Editing a minibinder against an ankyrin repeat protein

The target was an ankyrin repeat domain-containing protein from Actinomycetes.

Target sequence: MENTWTPAHQAVEDEDAKTLARLLANGVDPDEVCHNMTLLTHAIDMEGDGALQSGSPLSVHTTAVLLAFGADPQLADPGGHTPLDLALSYGHNLATRLLQQHINAEDAPTQARG

Starting binder: SRANVRIRVDFALRRIEQYPEARDLRRRLMERFRRADEMSDAELAALAEEARTAYDSLRRRHR

Here is the predicted structure of the unmutated complex.
């Protein structure tokens, strides 16, 4: 029974972007799943929940690190929720914009090339 | 909206799963969540708050 986080998911749970970056640089799958969350949906959930508790501006640190290391911004978790679904549910505008920019870069039309 | 509240319940319950001592609590909350379509907006919001508060309490105990 997997009742604990993997090291990368623990770093997300702890909001420890430095440790998360180190793990990803050492080869951890940026789309790793634990407790039916991808790293990206876990990060967005933590950032959104933390902002609701504190009333502070939303943080995007772990989400940004994951996207920088190639996390798929459109990958639904096993429960069928995409990162964008979750960011929108929280009104996490910074994560929403970041996700959309990464999605748009993936879907950008081919430039006119010879 | 109701869809947003359902997502928050779902994710809170996933995070509670990391705490083995909360297995019975998580199961009871999940059983209620399975009937979310039958809940009023107020009942669903209360379930979401209950799940979030349970997670916060568990997290503080394991810091």

All structures and changes in binding described here were predicted by computation, and none was checked by experiment.

1. F11L+R15M+Y55E was predicted to bind far worse than the starting design. Binder Phe11 had rested against target Met37, Thr41, Asp45, His81 and Leu86, while Arg15, a turn along helix 1, formed salt bridges with target Asp45 and Asp49. Tyr55, on binder helix 3, had hydrogen-bonded to target Glu13. The candidate could not be placed reliably, but removing a positive charge and adding a negative one probably suited this acidic surface poorly.

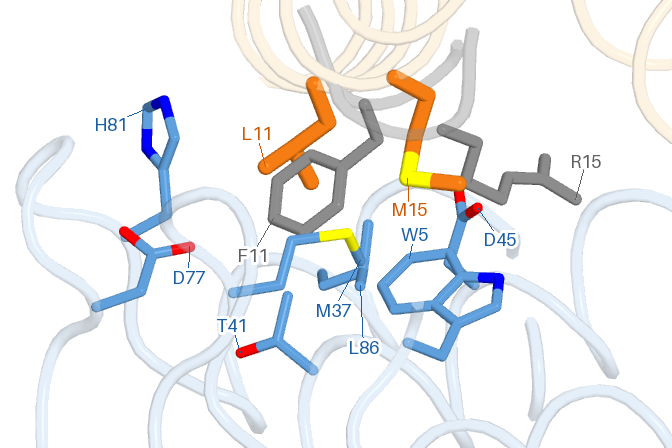
F11L+R15M near target Met37, Asp45 and Leu86, with old side chains in gray, new ones in orange and target residues in blue. Each close-up shows one of several predicted models, with close polar atoms joined by dashes; the text counts only contacts that most of the models share.

2. Q18A+R52Q+R59K was predicted to improve binding greatly and became the working design. Binder Gln18 had hydrogen-bonded to target Trp5 and Glu13. Ala18 still lay against Trp5 and used its backbone to hydrogen-bond with target Thr4, suggesting that a smaller side chain let the end of helix 1 settle against that loop. Binder Tyr19 also gained contacts with target Asn3 and Trp5. On helix 3, Lys59 kept arginine's bond to the target Glu13 backbone and added a salt bridge, while position 52 stayed peripheral. No single edit could be given the credit.

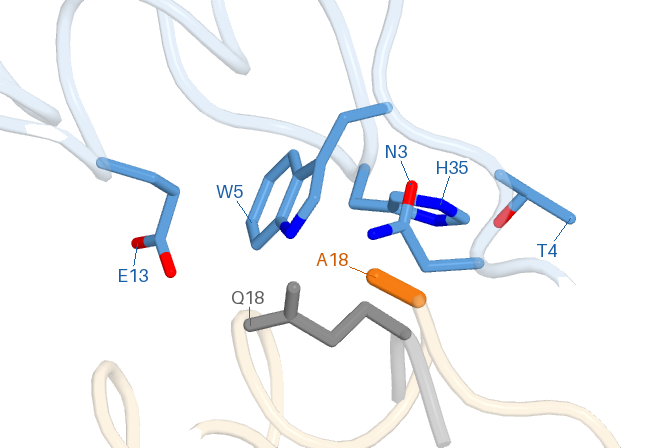
Q18A beside target Thr4, Trp5 and Glu13.

3. F11S+Y55N was predicted to bind much more weakly than the working design. Binder Ser11 hydrogen-bonded to target Asp45 but gave up the broad packing of phenylalanine, and Asn55 lost tyrosine's contact with target Glu13. Both replacements were probably too short to cover the same surface.

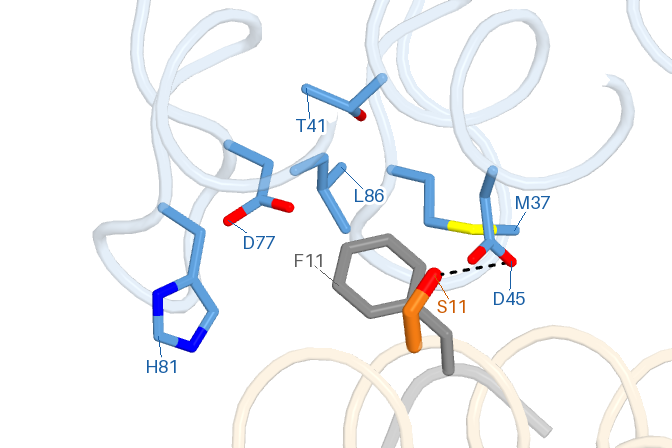
F11S among target Met37, Thr41, Asp45 and Leu86.

4. For F11I+E17G+Q52E, the prediction was far weaker binding, with no dependable model of the complex. The edits removed the binder's Phe11 ring and the Glu17 side chain that had leaned on target His35, and put an acid near target Asp49. Lost packing, charge repulsion and glycine's tendency to loosen a helix were all plausible causes.

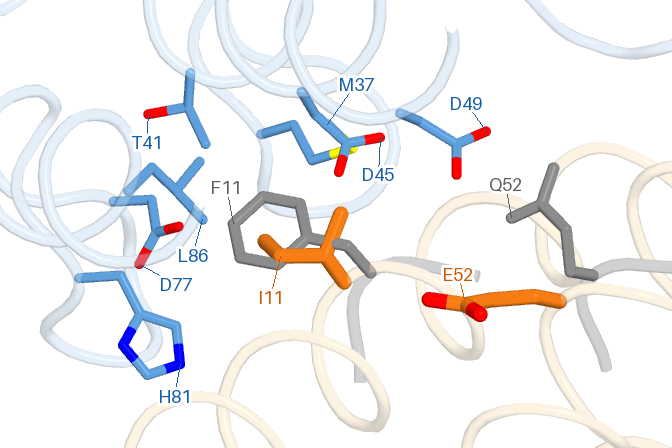
F11I+Q52E with target Met37, Asp45, Asp49 and Leu86.

5. R14Y+Y19E+H62S was predicted to impair binding severely. Binder Arg14 had paired with target Asp77 and bonded to the target Asn36 backbone. Binder Tyr19 had engaged target Asn3 and Trp5, and binder His62 had met target Met1 and Glu2. The new arrangement was too uncertain to show which change mattered.

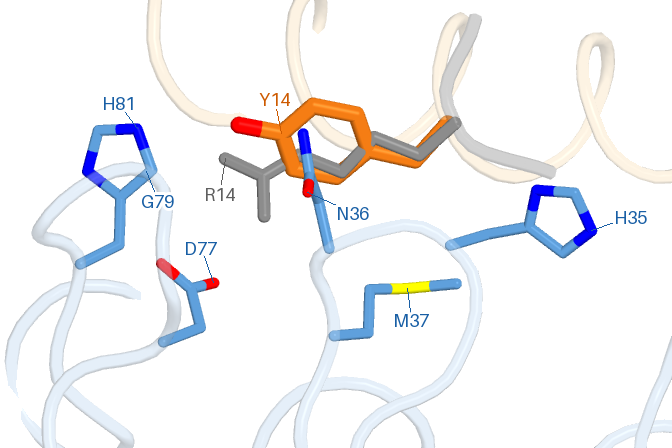
R14Y near target Asn36, Met37 and Asp77.

6. I7S+F11L+A18F was predicted to bind far worse and gave no trustworthy placement. Binder Ile7 and Phe11 had both touched target His81, so smaller residues may have thinned the packing there. A bulky ring at binder position 18 may also have obstructed the close backbone approach to target Thr4.

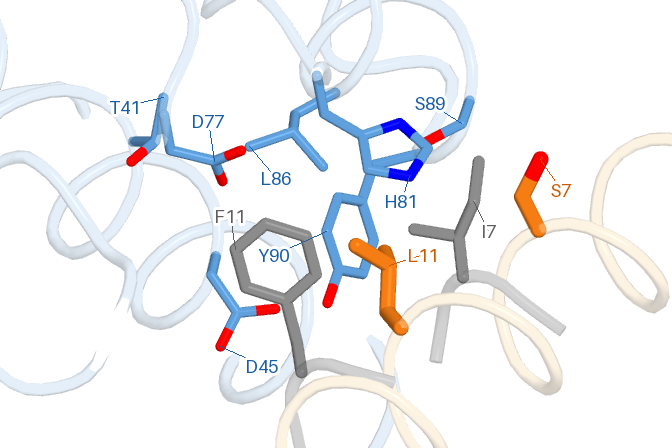
I7S+F11L facing target Asp45, His81, Leu86 and Ser89.

7. With I7L+F11Q, predicted binding became much weaker. Binder Leu7 kept the contact with target His81 and also reached Leu86. Binder Gln11 still met target Asp45 and Leu86 but lost Met37, Thr41 and His81. A neutral amide apparently offered little in exchange for the ring's packing.

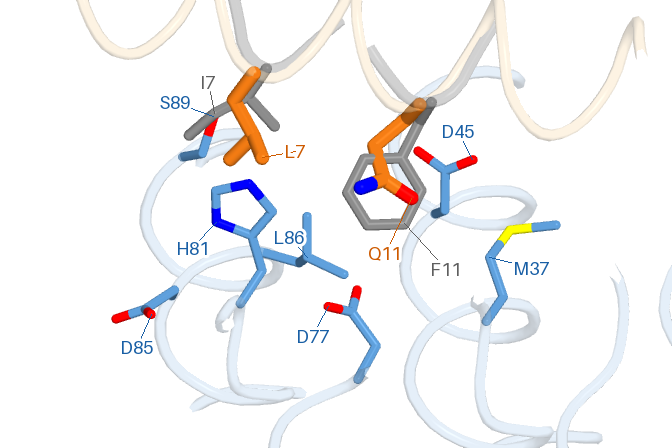
I7L+F11Q beside target Asp45, His81 and Leu86.

8. N4P+R14N+H62N was predicted to leave binding about unchanged and was not carried forward. Binder Pro4 lost asparagine's hydrogen bonds to target Ser89. Binder Asn14 kept target Met37 but let go of Asn36 and Asp77, and binder Asn62 retained only packing against target Met1. The lost polar contacts therefore looked dispensable, at least in this combination.

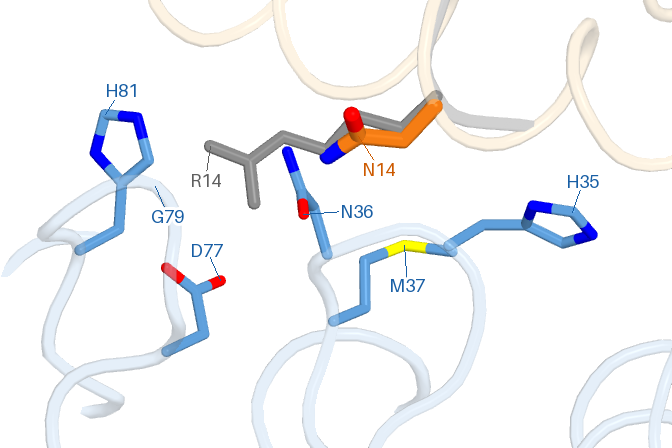
R14N with target Asn36, Met37 and Asp77.

9. N4D+R14S+H62N was predicted to bind far more weakly. Binder Asp4 no longer hydrogen-bonded to target Ser89, Ser14 lost target Met37 and Asp77, and Asn62 moved to target Asn3. The whole binder shifted, with Ile7, Arg15 and Glu17 leaving target His81, Trp5 and His35, respectively. Since candidate 8 also carried H62N, the difference pointed to Asp4, Ser14 or both.

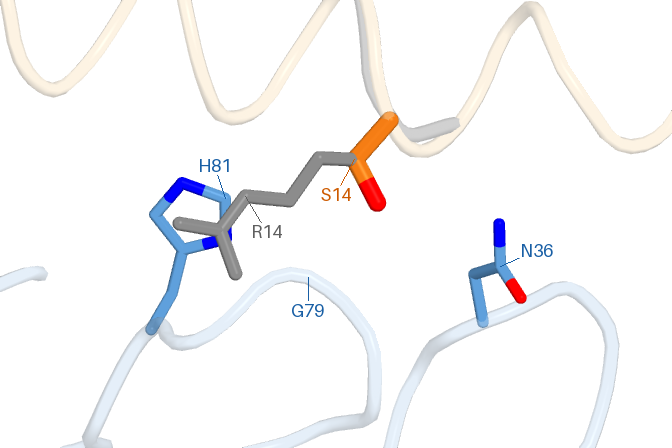
R14S near target Asn36 and His81, with the old binder laid onto the new pose.

10. F11G+R14N+Q52R was predicted to impair binding. Binder Gly11 only grazed target Asp45, and Asn14 lacked the salt bridge to target Asp77. Binder Arg52, however, now lay against target Asp49 and hydrogen-bonded to Gln53, while binder Ile7 gained target Leu86 and Ser89. These gains may explain why the setback was milder than in earlier candidates that replaced Phe11.

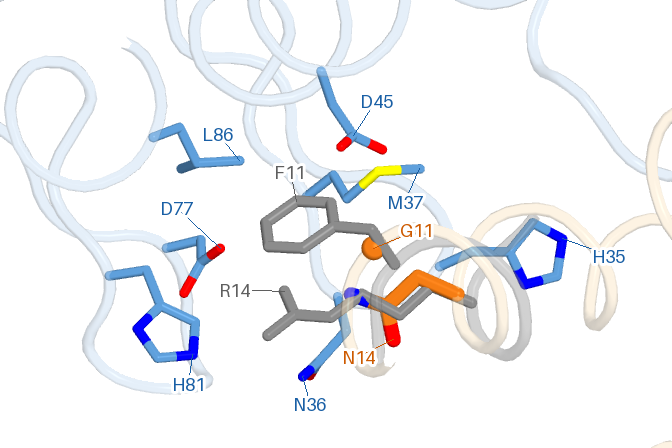
F11G+R14N among target Met37, Asp45, Asp77 and Leu86.

11. F11M+R14E was predicted to bind much worse. Binder Met11 preserved packing with target Met37, Asp45 and Leu86 but not Thr41 or His81. Binder Glu14 put a negative charge beside target Asp77, where arginine had formed a salt bridge, so repulsion probably added to the reduced packing.

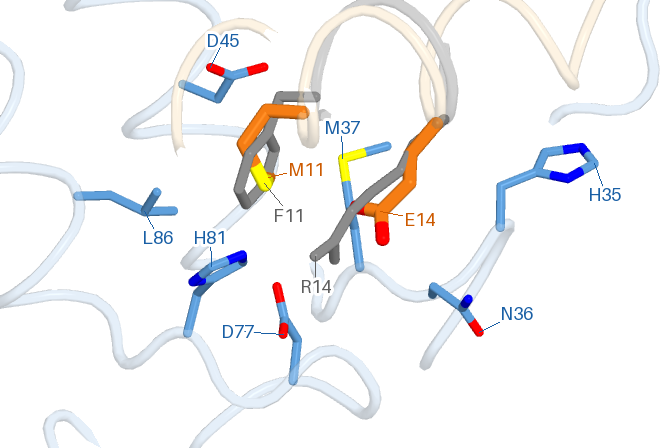
F11M+R14E near target Met37, Asp45 and Asp77.

12. Weaker binding was predicted for E21D+K59R. Binder loop position 21 made no lasting target contact with either acid. Binder Arg59 kept the backbone bond to target Glu13 but lost lysine's salt bridge, and the bond from binder Asp10 to target His81 also disappeared. This suggested that lysine fitted better despite the equal charge, although an indirect effect of Asp21 remained possible.

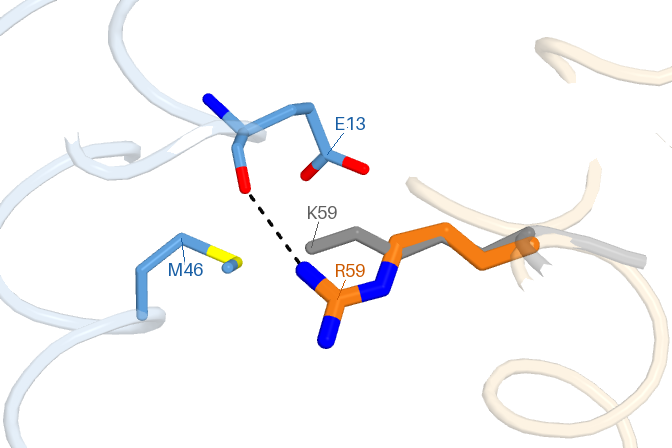
K59R beside target Glu13 and Met46.

13. N4D+E17N+Q52L was predicted to impair binding greatly. Binder Asn17 added a hydrogen bond to target His35, and Leu52, like glutamine, only brushed target Asp49. Binder Asp4 lost the hydrogen bonds to target Ser89. Candidate 8 had tolerated that loss, so the contacts did not explain so large a drop, though aspartate's charge was a suspect shared with candidate 9.

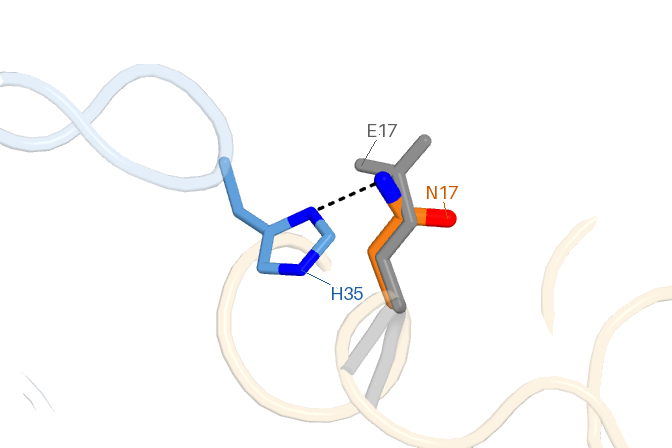
E17N next to target His35.

14. F11R+R14N was predicted to bind more tightly and became the working design. Binder Arg11 kept phenylalanine's packing against target Asp45 and Leu86, hydrogen-bonded to Thr41, and formed salt bridges with Asp45 and Asp77. Binder Asn14 stayed against target Met37, leaving Asp77 to the new arginine. A long hydrocarbon stem with a positive tip appeared to suit this partly greasy, partly acidic site, even though binder Arg15 and Lys59 lost their salt bridges to target Asp45 and Glu13, respectively. F11R was not tried alone, so the gain belonged to the pair.

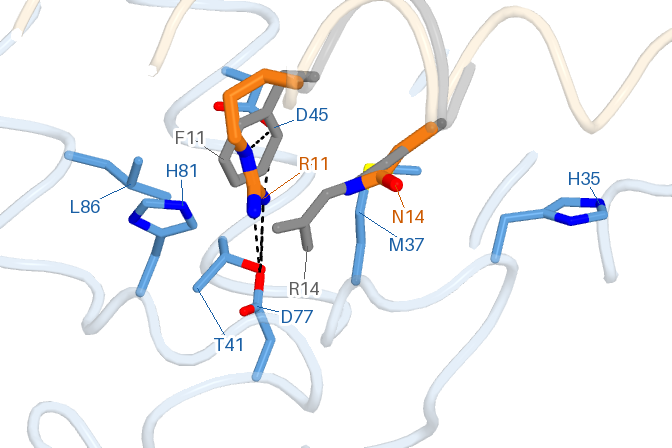
F11R+R14N among target Met37, Thr41, Asp45, Asp77 and Leu86.

15. F33R+T53A+H62N was predicted to bind about as well as the new working design and was not kept. Binder positions 33, on helix 2, and 53, on helix 3, had no persistent target contact before or after. Binder Asn62 lost target Glu2 but preserved histidine's packing and backbone bond with target Met1, consistent with little change.

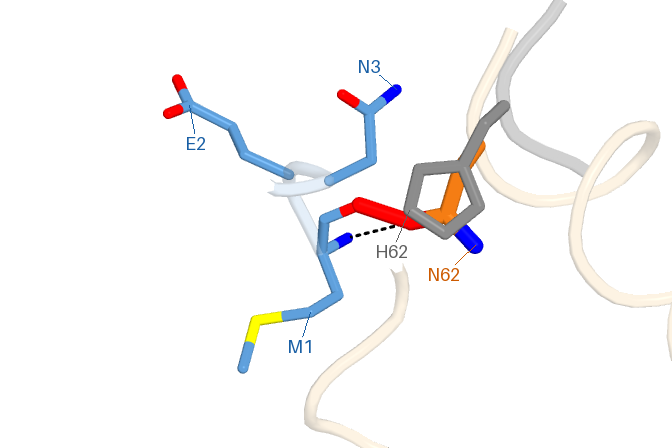
H62N beside target Met1, Glu2 and Asn3.

16. A18S+P20K was predicted to bind far worse. Binder Ser18 kept the backbone bonds to target Thr4 and added a hydrogen bond to Trp5 and contact with His35. Binder Lys20 still touched target Thr4 and gained a salt bridge with Glu2. Hydrogen bonds from binder Tyr19 to target Trp5 and from binder Asn4 to target Ser89 were lost, but the contacts did not clearly explain the result. Replacing proline may have made the binder's loop too flexible.

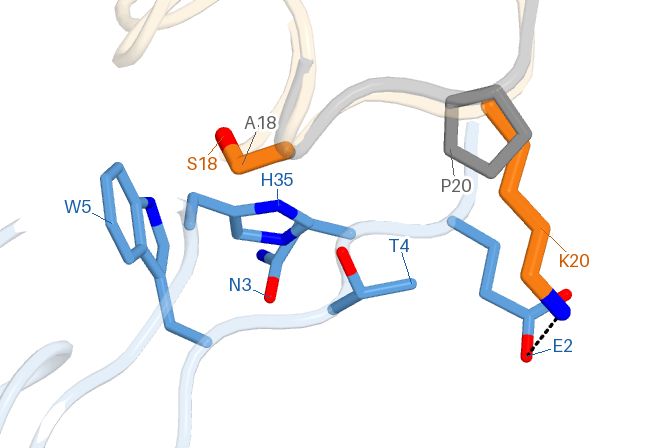
A18S+P20K with target Glu2, Thr4, Trp5 and His35.

17. R11M+E17I+Y55F was predicted to weaken binding sharply. Binder Met11 packed against target Met37, Thr41, Asp45 and Leu86 but could not reproduce arginine's salt bridges or hydrogen bond. Binder Phe55 still touched target Glu13 but lacked the hydroxyl to bond with it, and Ile17 stayed against target His35. Packing alone apparently could not replace the polar interactions.

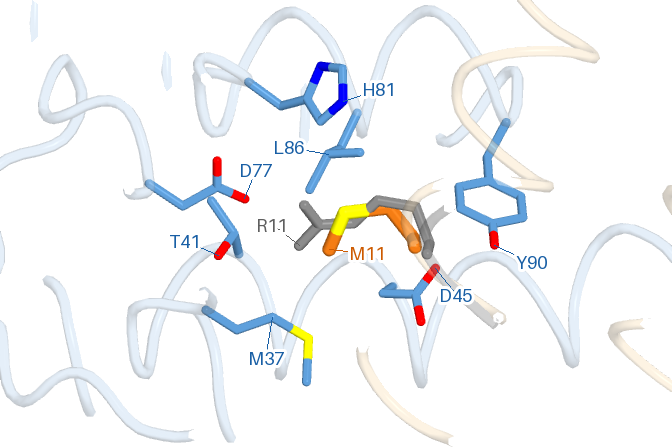
R11M facing target Thr41, Asp45, Asp77 and Leu86.

The best design overall was candidate 14, which carried F11R+R14N+Q18A+R52Q+R59K. It was predicted to bind far better than the start, with a confidently modelled interface.

Final binder: SRANVRIRVDRALNRIEAYPEARDLRRRLMERFRRADEMSDAELAALAEEAQTAYDSLKRRHR

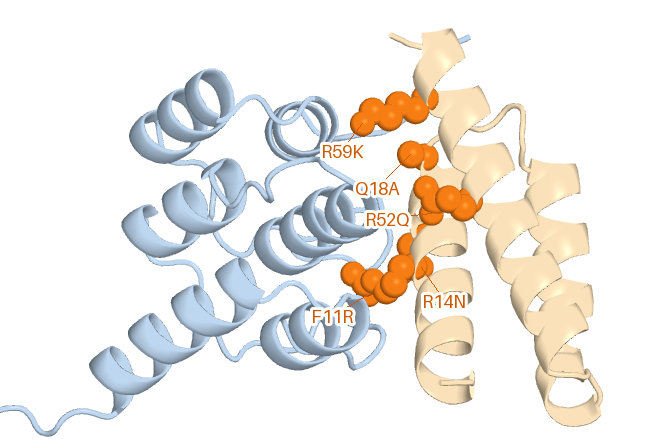
The whole final complex, with the target in pale blue, the binder in pale orange and side chains that differ from the start as orange spheres.

The predictions favored a binder anchored by helix 1, with position 11 both packing against target Leu86 and pairing with target Asp45 and Asp77. Arginine did this best, accompanied by Asn14 against target Met37. Phenylalanine was workable, and every candidate with another residue at position 11 fared worse, though always alongside other edits. Binder Arg15 supplied a further positive charge for target Asp49, while binder Asn4 met target Ser89, Ile7 and Asp10 met target His81, and Glu17 met target His35.

Against the target's N-terminal loop, the predictions favored a small alanine at binder position 18, with its backbone bonded to target Thr4, followed by Tyr19 and Pro20. On helix 3, they favored the hydrogen-bond donors Tyr55 and Lys59 facing target Glu13, whereas binder positions 33, 53 and 62 appeared more tolerant. They argued against new acidic residues, since every candidate that introduced one lost ground, and against trading polar partners for purely hydrophobic ones. Extra contacts at the rim did not reliably bring tighter predicted binding.